# Side-chain edits in a nanobody designed against a Rhizobium RelE/ParE family toxin

The target is a Rhizobium toxin of the RelE/ParE family, from a type II toxin-antitoxin system; the sequence used may represent a single domain. The binder is a nanobody (VHH), and both chains are numbered sequentially, without an antibody numbering scheme.

Target sequence: MVAYRFYARADEAQDKIWSDTVEASGEKPADACILGLHAYLQRLCRDRLIWRRLPQRLAVQRSAYIGRYEHHYVFLREFDSGDLGVMSVLQNV

Starting nanobody: QVQLQESGGGLVQAGGSLRLSCAASGRTSGTYIMGWFRQAPGKEREFVAAVLWSTGATYNADSVKGRFTISRDNAKNTVSLQMNSLKPEDTAVYYCAAATKDSSTRIYWPYWGQGTQVTVSS

Predicted complex (target, then binder):
Amino acid sequence: MVAYRFYARADEAQDKIWSDTVEASGEKPADACILGLHAYLQRLCRDRLIWRRLPQRLAVQRSAYIGRYEHHYVFLREFDSGDLGVMSVLQNV
Amino acid sequence: QVQLQESGGGLVQAGGSLRLSCAASGRTSGTYIMGWFRQAPGKEREFVAAVLWSTGATYNADSVKGRFTISRDNAKNTVSLQMNSLKPEDTAVYYCAAATKDSSTRIYWPYWGQGTQVTVSS
Repeated sequence: MVAYRFYARADEAQDKIWSDTVEASGEKPADACILGLHAYLQRLCRDRLIWRRLPQRLAVQRSAYIGRYEHHYVFLREFDSGDLGVMSVLQNV
Repeated sequence: QVQLQESGGGLVQAGGSLRLSCAASGRTSGTYIMGWFRQAPGKEREFVAAVLWSTGATYNADSVKGRFTISRDNAKNTVSLQMNSLKPEDTAVYYCAAATKDSSTRIYWPYWGQGTQVTVSS
């Protein structure tokens, strides 16, 4: 089973991305962005080879990863269970 | 608690069509996103298509783009998958999945049906 978990900060960021995108571009682009984000996360859960490590100077503790979906950076970790953790989502622009 | 039940699977010839349906019941008022996944023998479960519940916006995986169409019926809490131009590689168990806006679960995806078999013969 493919699984990923959102941290509270990531959940808040998802809601803010949706509302900001609605304001800028309308509801349809906002929905497409959210759907695309979840499809991207599903790809990551299936294919560890595309996971990109965060540079060491930015990730001082455990192995952390970074992904990019459109205009967003997705900050990730791997749980001991093998599940993908979504720690935060930041807008690039 | 959301319960999901798939129907519409079966055996079909290559080039044929099938329509899958998934009925949601239980605490469905907060439904956020529903989708279809599939698992072929010896392979990992993979994403097929999703629909955002509030607006009906859809997304399809590249492997089924142009052939499969996901749709929803808000009034009946159902989601359907119209599968056209079926190929032998579409043979899999198809699963319905759903997520709700529920602060007690932040897992994607927390709710799954039991699956329906689709077999495409050459």

The site combines a helical face, from Asp31 to Arg46, with an N-terminal strand bearing Tyr4, Arg5 and Phe6. The nanobody initially covers the helix with CDR1, CDR2 and part of its framework, while CDR3 pairs with the strand through backbone hydrogen bonds. All structures here are computed models of the complex, and the binding outcomes drawn from them are predictions rather than measurements. Each mutant is built on, and compared with, the working design, meaning the best design so far.

## Tyr32Asp and Leu52Asp

With Tyr32Asp and Leu52Asp together, computed binding goes down sharply. In the starting nanobody, Tyr32 only grazes the target, while Leu52 rests against target Asp31 and Leu35. The mutant cannot be placed reliably. A carboxylate beside Asp31 would plausibly be repelled, but the effects of the two edits cannot be separated, and neither is kept.

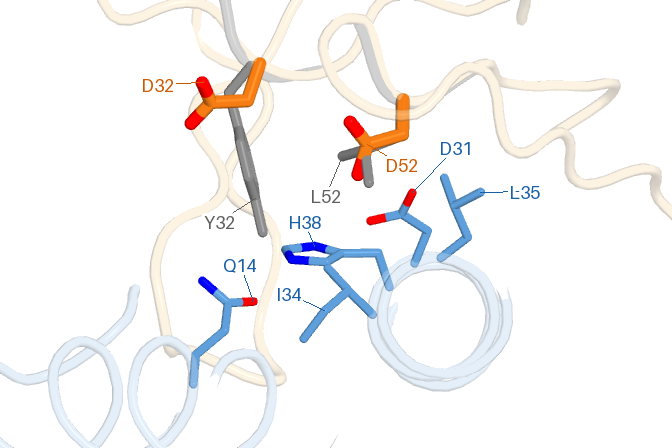
Tyr32Asp and Leu52Asp are laid onto the earlier pose, with old side chains gray, new ones orange, and target Gln14, Asp31, Ile34, Leu35 and His38 blue. Only one of the repeated predictions is pictured each time, with dashes for its possible hydrogen bonds; the description keeps to bonds found in a majority of the models.

## Ala99Leu

The CDR3 edit Ala99Leu comes out behind in the prediction and is dropped. Alanine has no consistent partner, whereas leucine reaches target His38. Binder Ile33 and Trp109 also gain contacts, but binder Arg106 loses target Ala8. These mostly favorable-looking changes do not explain the decline.

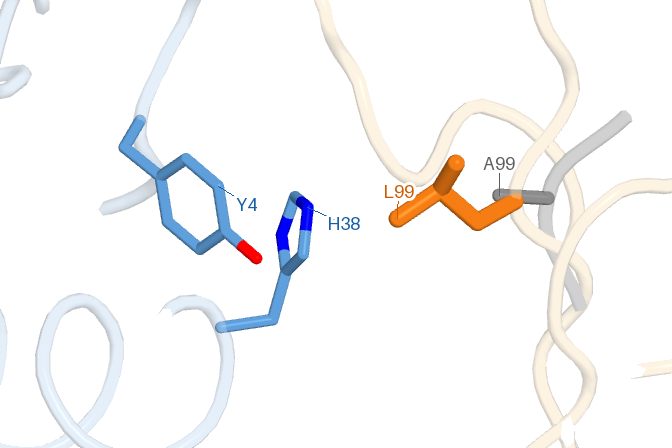
Ala99Leu is shown with target Tyr4 and His38.

## Leu52Gly

Computed binding goes down with Leu52Gly, so leucine stays. Glycine scarcely reaches target Asp31 and Leu35, which leucine covers, and binder Arg106 loses its backbone hydrogen bond to target Phe6. Removing the side chain probably costs hydrophobic packing and may loosen CDR2.

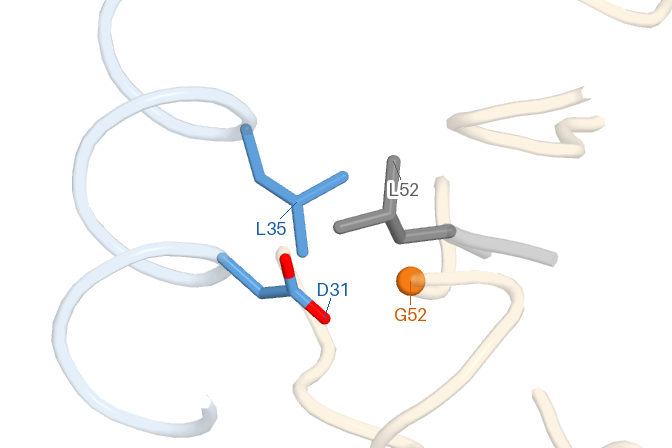
Leu52Gly appears beside target Asp31 and Leu35.

## Thr55Val

The Thr55Val mutant falls far behind in the prediction and is discarded. This CDR2 threonine touches target Glu27 and hydrogen-bonds to Asp31; with valine, no dependable pose emerges. Because valine is similar in shape but has a methyl in place of the hydroxyl, loss of that hydrogen bond is the likely cause.

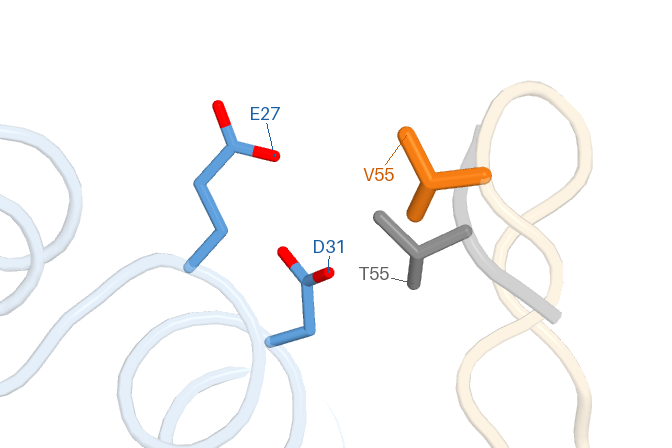
Thr55Val is drawn with target Glu27 and Asp31.

## Pro110Leu

With Pro110Leu in CDR3, computed binding goes up, and this mutant becomes the working design. Neither residue holds a lasting contact with the target. Elsewhere, however, binder Ile33 meets target His38, binder Phe37 meets target Val2, and binder Tyr108 hydrogen-bonds to target Gln14. The benefit appears indirect, perhaps because releasing proline's backbone constraint lets the loop settle differently.

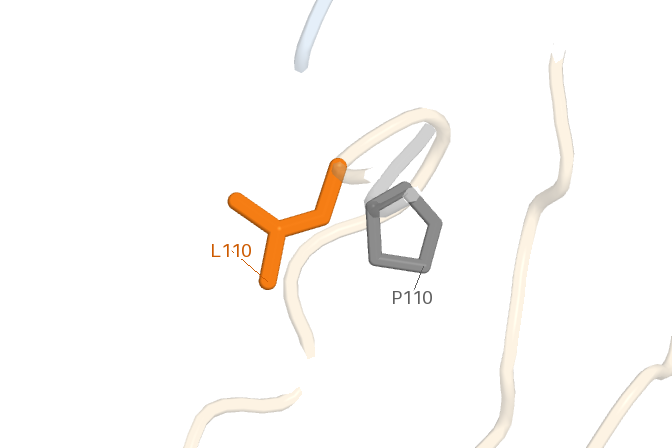
Pro110Leu is shown with no target residue near enough to draw.

## Trp109Ile

Trp109Ile comes out ahead in the prediction and is carried forward. The CDR3 tryptophan lies against target Tyr4 and hydrogen-bonds to it, whereas isoleucine contacts Ala3. The nanobody repositions, moving its framework Phe37 from target Val2 and Gln42 to Leu35, Gly36 and Ala39. A smaller, β-branched hydrophobic residue may fit better alongside the target strand.

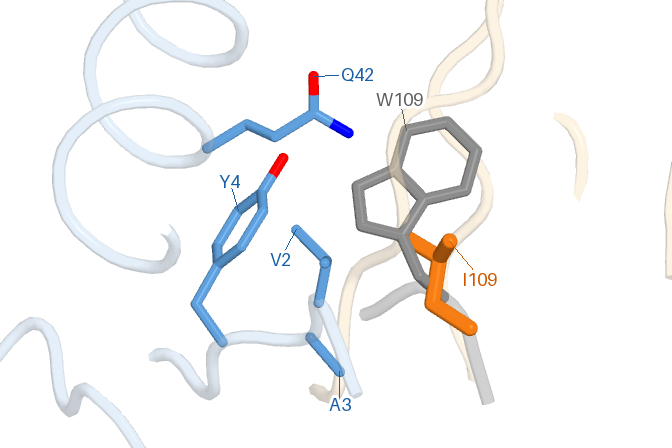
Trp109Ile is seen with target Val2, Ala3, Tyr4 and Gln42.

## Tyr32Trp and Ile109Asp

Combining Tyr32Trp with Ile109Asp sends computed binding far down, and both are rejected. In CDR1, tryptophan trades the tyrosine's hydrogen bond to target Gln14, present in the current pose, for packing against Ile34 and His38. Aspartate gives up the contact with target Ala3 and finds no stable replacement. Either loss could contribute.

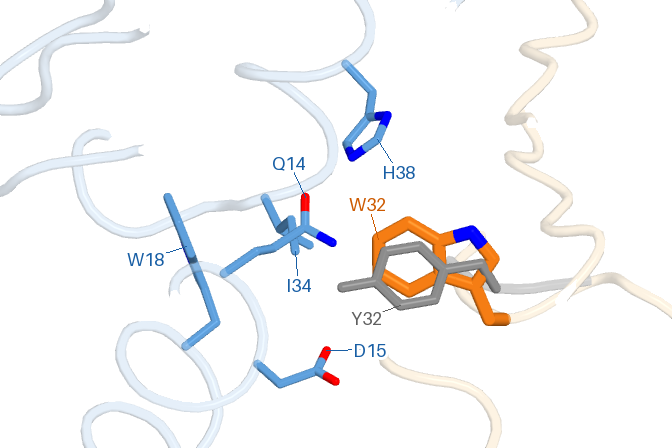
Tyr32Trp is shown among target Gln14, Asp15, Trp18, Ile34 and His38.

## Tyr32Trp

On its own, Tyr32Trp comes out far behind in the prediction and is not retained. The indole again contacts target Ile34 and His38 instead of Gln14, the pose moves, and binder Leu52 leaves target Trp18. Tryptophan is therefore sufficient for a large decline, possibly because its bulk displaces the nanobody. The separate effect of Ile109Asp remains unknown.

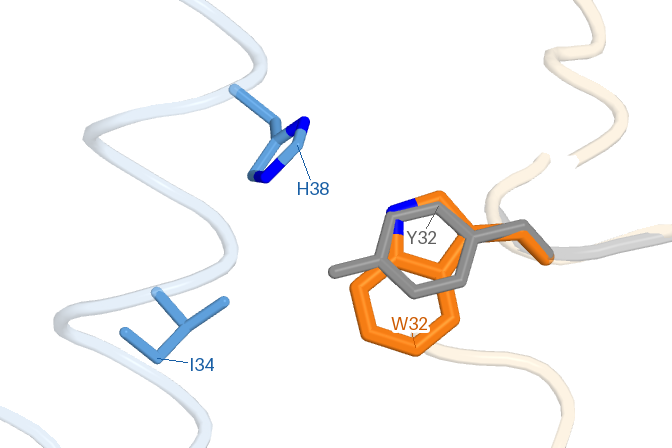
Tyr32Trp appears with target Ile34 and His38, the old binder laid onto the new pose.

## Ala50Trp and Tyr108Met

Ala50Trp and Tyr108Met together bring computed binding steeply down, leaving the working design unchanged. Methionine keeps the backbone pairing with target Tyr4 and the packing against Tyr4 and Phe6, but lacks tyrosine's His38 contact and hydrogen bonds to Asp11 and Gln14. In CDR2, tryptophan adds target Ala39 to alanine's Leu35 contact, and the pose changes. Lost polar bonds, added bulk or both may be responsible.

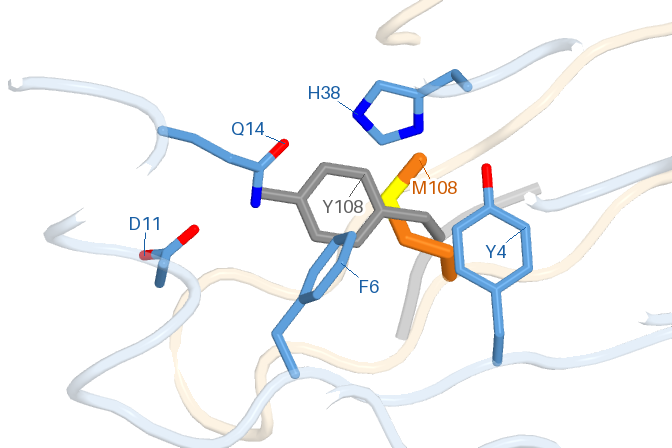
Tyr108Met is drawn with target Tyr4, Phe6, Asp11, Gln14 and His38.

## Leu52Arg and Leu110Ile

The mutant carrying Leu52Arg and Leu110Ile lands far behind in the prediction and is set aside. In the working design, Leu52 touches target Trp18, while Leu110 now lies against target Ala39 and Gln42, its backbone hydrogen-bonded to the latter. The mutant's placement is too uncertain to show whether the new charge or the altered branching matters more.

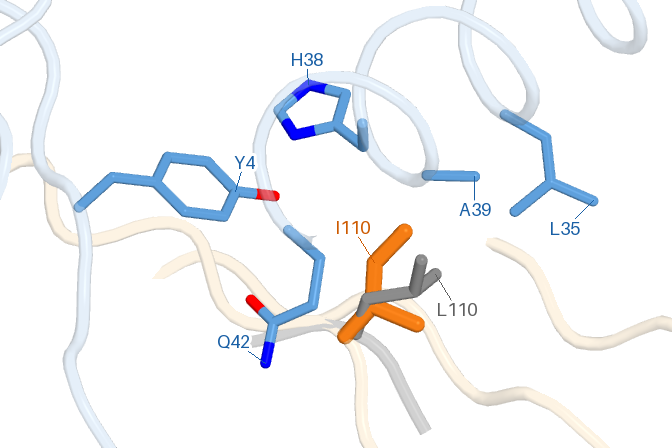
Leu110Ile is shown with target Tyr4, Leu35, His38, Ala39 and Gln42.

## Tyr59Ser and Thr105Glu

Tyr59Ser with Thr105Glu leaves computed binding about level, and neither is adopted. Serine preserves the tyrosine's contact with target Trp18. In CDR3, glutamate turns a glancing approach to target Arg5 into a salt bridge and a backbone hydrogen bond. These bonds may add little, or the smaller residue at position 59 may offset them.

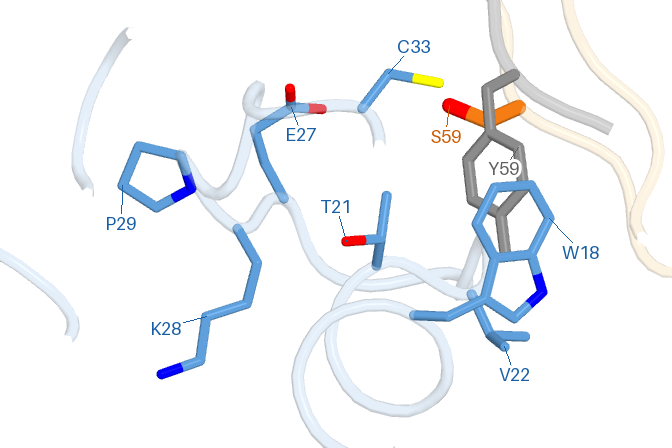
Tyr59Ser appears with nearby target residues, including Trp18, Thr21, Val22 and Glu27.

## Leu52Ala

The prediction is essentially unchanged by Leu52Ala, and the working design keeps leucine. Alanine still touches target Trp18, although binder Lys65 loses a salt bridge to target Glu27. In this pose, where position 52 faces Trp18 instead of Asp31 and Leu35, a methyl group seems sufficient.

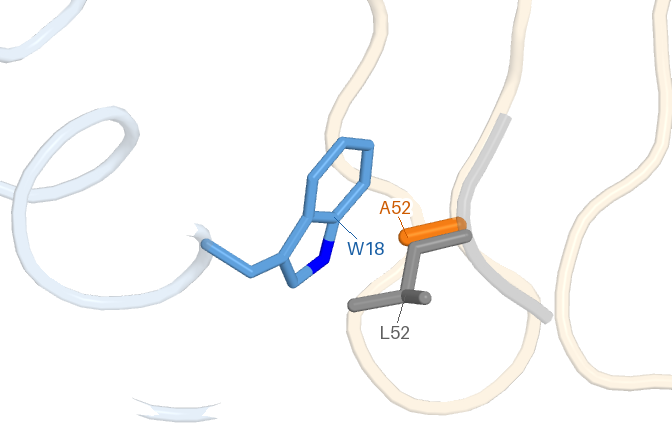
Leu52Ala is seen beside target Trp18.

## Gly35Asn and Ile107Arg

Computed binding goes up with Gly35Asn and Ile107Arg, and both enter the working design. Where the CDR1 glycine only brushes target Leu35, asparagine hydrogen-bonds to target Gln42. The CDR3 arginine retains isoleucine's packing against target Arg5, adds Ala3 and forms a salt bridge with Asp83. The pose also shifts, bringing binder Tyr32 and Ile33 onto target His38 at the expense of the tyrosine's bond to Gln14. Each edit supplies a complementary polar partner, so neither can take sole credit.

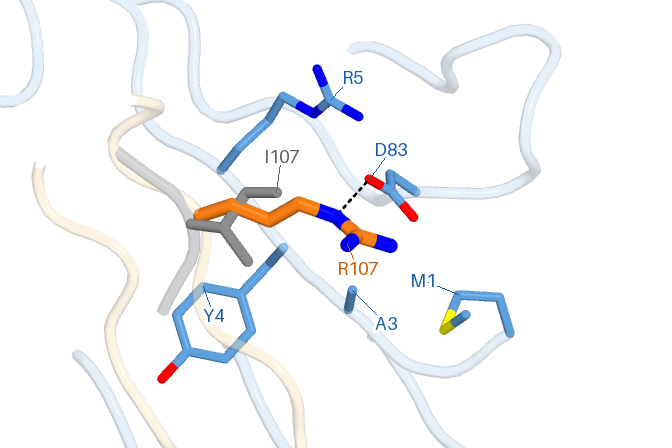
Ile107Arg is drawn with target Met1, Ala3, Tyr4, Arg5 and Asp83.

## Leu52Val

Leu52Val comes out behind in the prediction and is not kept. Leucine once more spans target Asp31 and Leu35, but the shorter valine reaches only Leu35, and binder Ala50 loses its own contact with that residue. Against this part of the helix, leucine's reach appears useful.

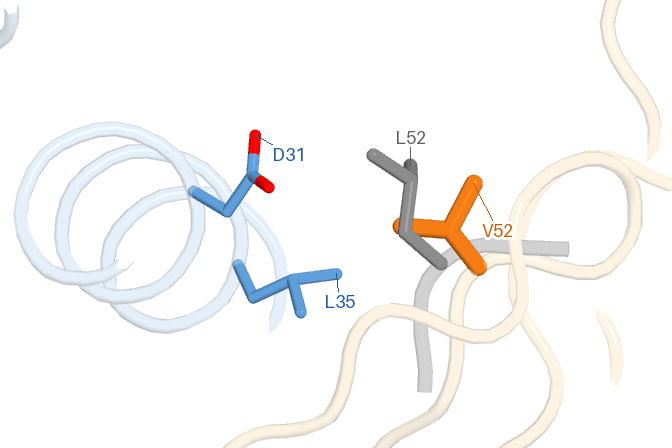
Leu52Val is shown next to target Asp31 and Leu35.

## Tyr59Phe and Ala99Leu

Together, Tyr59Phe and Ala99Leu come out ahead in the prediction, giving a new working design. Phenylalanine stays on target Leu35 and Gly36, a nonpolar patch suited to a bare ring, while losing Ala32. Leucine packs against target Tyr4 and His38, where alanine offers only marginal contact. Since Ala99Leu alone is unfavorable in the starting nanobody, its effect may depend on the intervening edits, or Tyr59Phe may supply the gain.

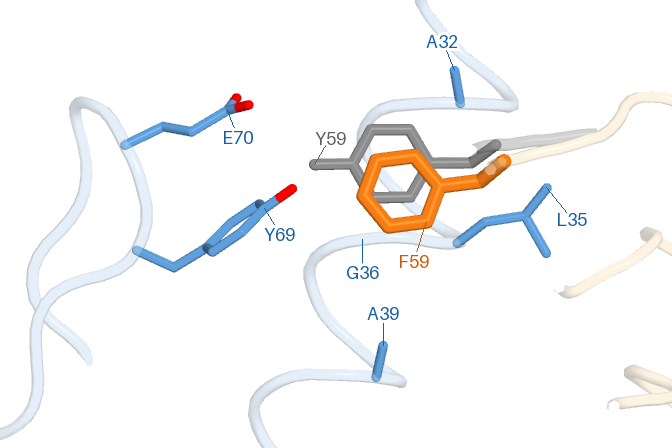
Tyr59Phe appears among target Ala32, Leu35, Gly36, Ala39, Tyr69 and Glu70.

## Leu52Ile and Phe59Tyr

When Leu52Ile accompanies the reversion Phe59Tyr, computed binding goes down, and the pair is dropped. Isoleucine contacts target Asp31 and Leu35 as leucine does, while tyrosine exchanges target Gly36 for Ala32. Binder Thr55 loses its hydrogen bond to Asp31, a plausible cause given the Thr55Val result, although either edit could have disturbed it.

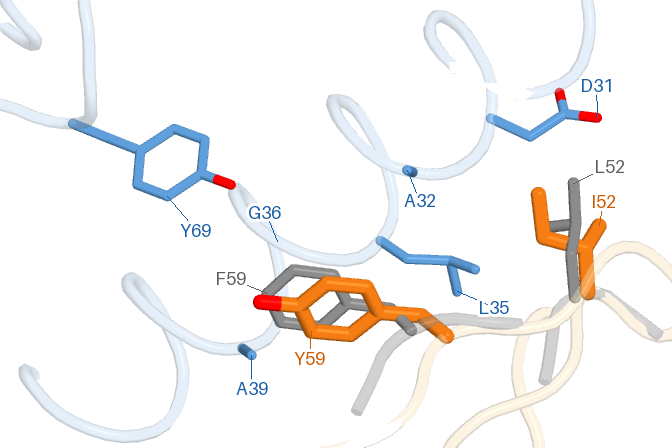
Leu52Ile and Phe59Tyr are shown with target Asp31, Ala32, Leu35, Gly36, Ala39 and Tyr69.

## Tyr32Thr

Tyr32Thr roughly ties with the working design in the prediction, so tyrosine remains. Threonine loses the ring's contact with target His38, while binder Lys101 gains a salt bridge to target Asp11 that may compensate. In this pose, position 32 apparently does not require an aromatic ring.

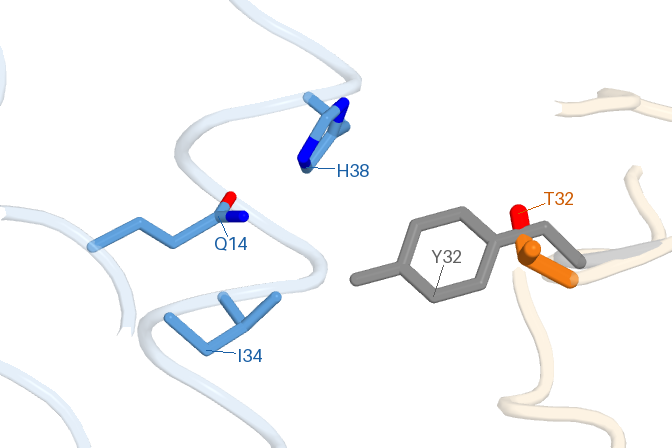
Tyr32Thr is drawn with target Gln14, Ile34 and His38.

## Thr105Ile and Tyr108Lys

With Thr105Ile and Tyr108Lys, computed binding goes down, and neither is retained. Position 105 only skims target Arg5 before and after. Lysine preserves the backbone pairing and packing with target Tyr4 but loses Phe6 and His38. Binder Leu99 also leaves His38, and binder Arg106 loses a hydrogen bond to target Phe6 and contact with Tyr7 while gaining a salt bridge to Asp11. Loss of the ring is the likelier explanation, though it is not isolated.

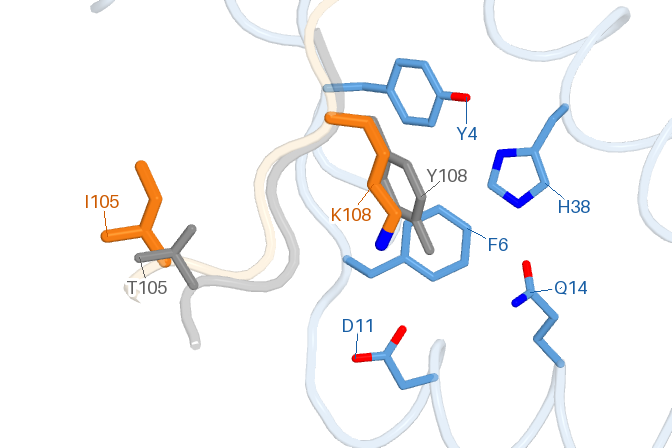
Thr105Ile and Tyr108Lys appear with target Tyr4, Phe6, Asp11, Gln14 and His38.

## The resulting design and the target's preferences

The best design carries Gly35Asn, Tyr59Phe, Ala99Leu, Ile107Arg, Trp109Ile and Pro110Leu. It comes out far ahead of the starting nanobody in the prediction, and its interface is modeled with confidence.

Final nanobody: QVQLQESGGGLVQAGGSLRLSCAASGRTSGTYIMNWFRQAPGKEREFVAAVLWSTGATFNADSVKGRFTISRDNAKNTVSLQMNSLKPEDTAVYYCAALTKDSSTRRYILYWGQGTQVTVSS

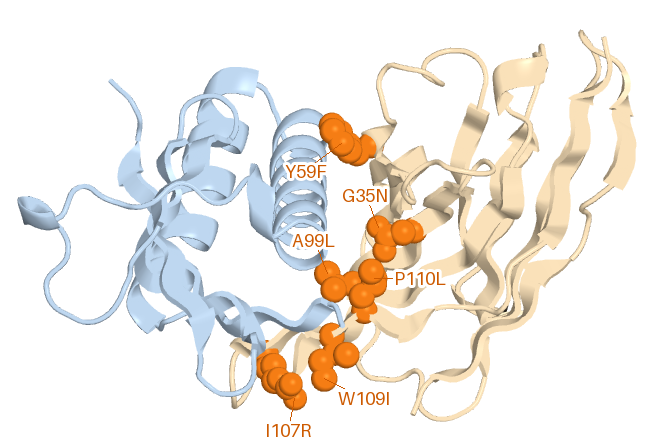
The whole final complex shows the target in pale blue, the binder in pale orange, and side chains that differ from the start as orange spheres.

Along the target strand, the predictions favor backbone pairing by CDR3: binder Arg106, Tyr108 and Leu110 bond to target Phe6, Tyr4 and Val2, respectively. Isoleucine is preferred to tryptophan at binder position 109, and leucine to proline at 110. Paired edits suggest, less firmly, an aromatic ring at 108 and leucine at 99 against target Tyr4 and His38, and arginine at 107 facing target Asp83. Binder Asn35 accompanies that arginine, but its bond to target Gln42 is not evident in the final model.

On the helix, the predictions favor hydrophobic cover for target Leu35 from binder Ile33, Leu52 and Phe59, with a hydroxyl at position 55 to hydrogen-bond to target Asp31. They disfavor removing that hydroxyl, shortening Leu52 while it faces Asp31 and Leu35, and placing tryptophan at position 32, where the smaller threonine is tolerated. Charged residues at binder positions 32, 52, 108 and 109 also warrant caution, although each is tested only alongside another edit.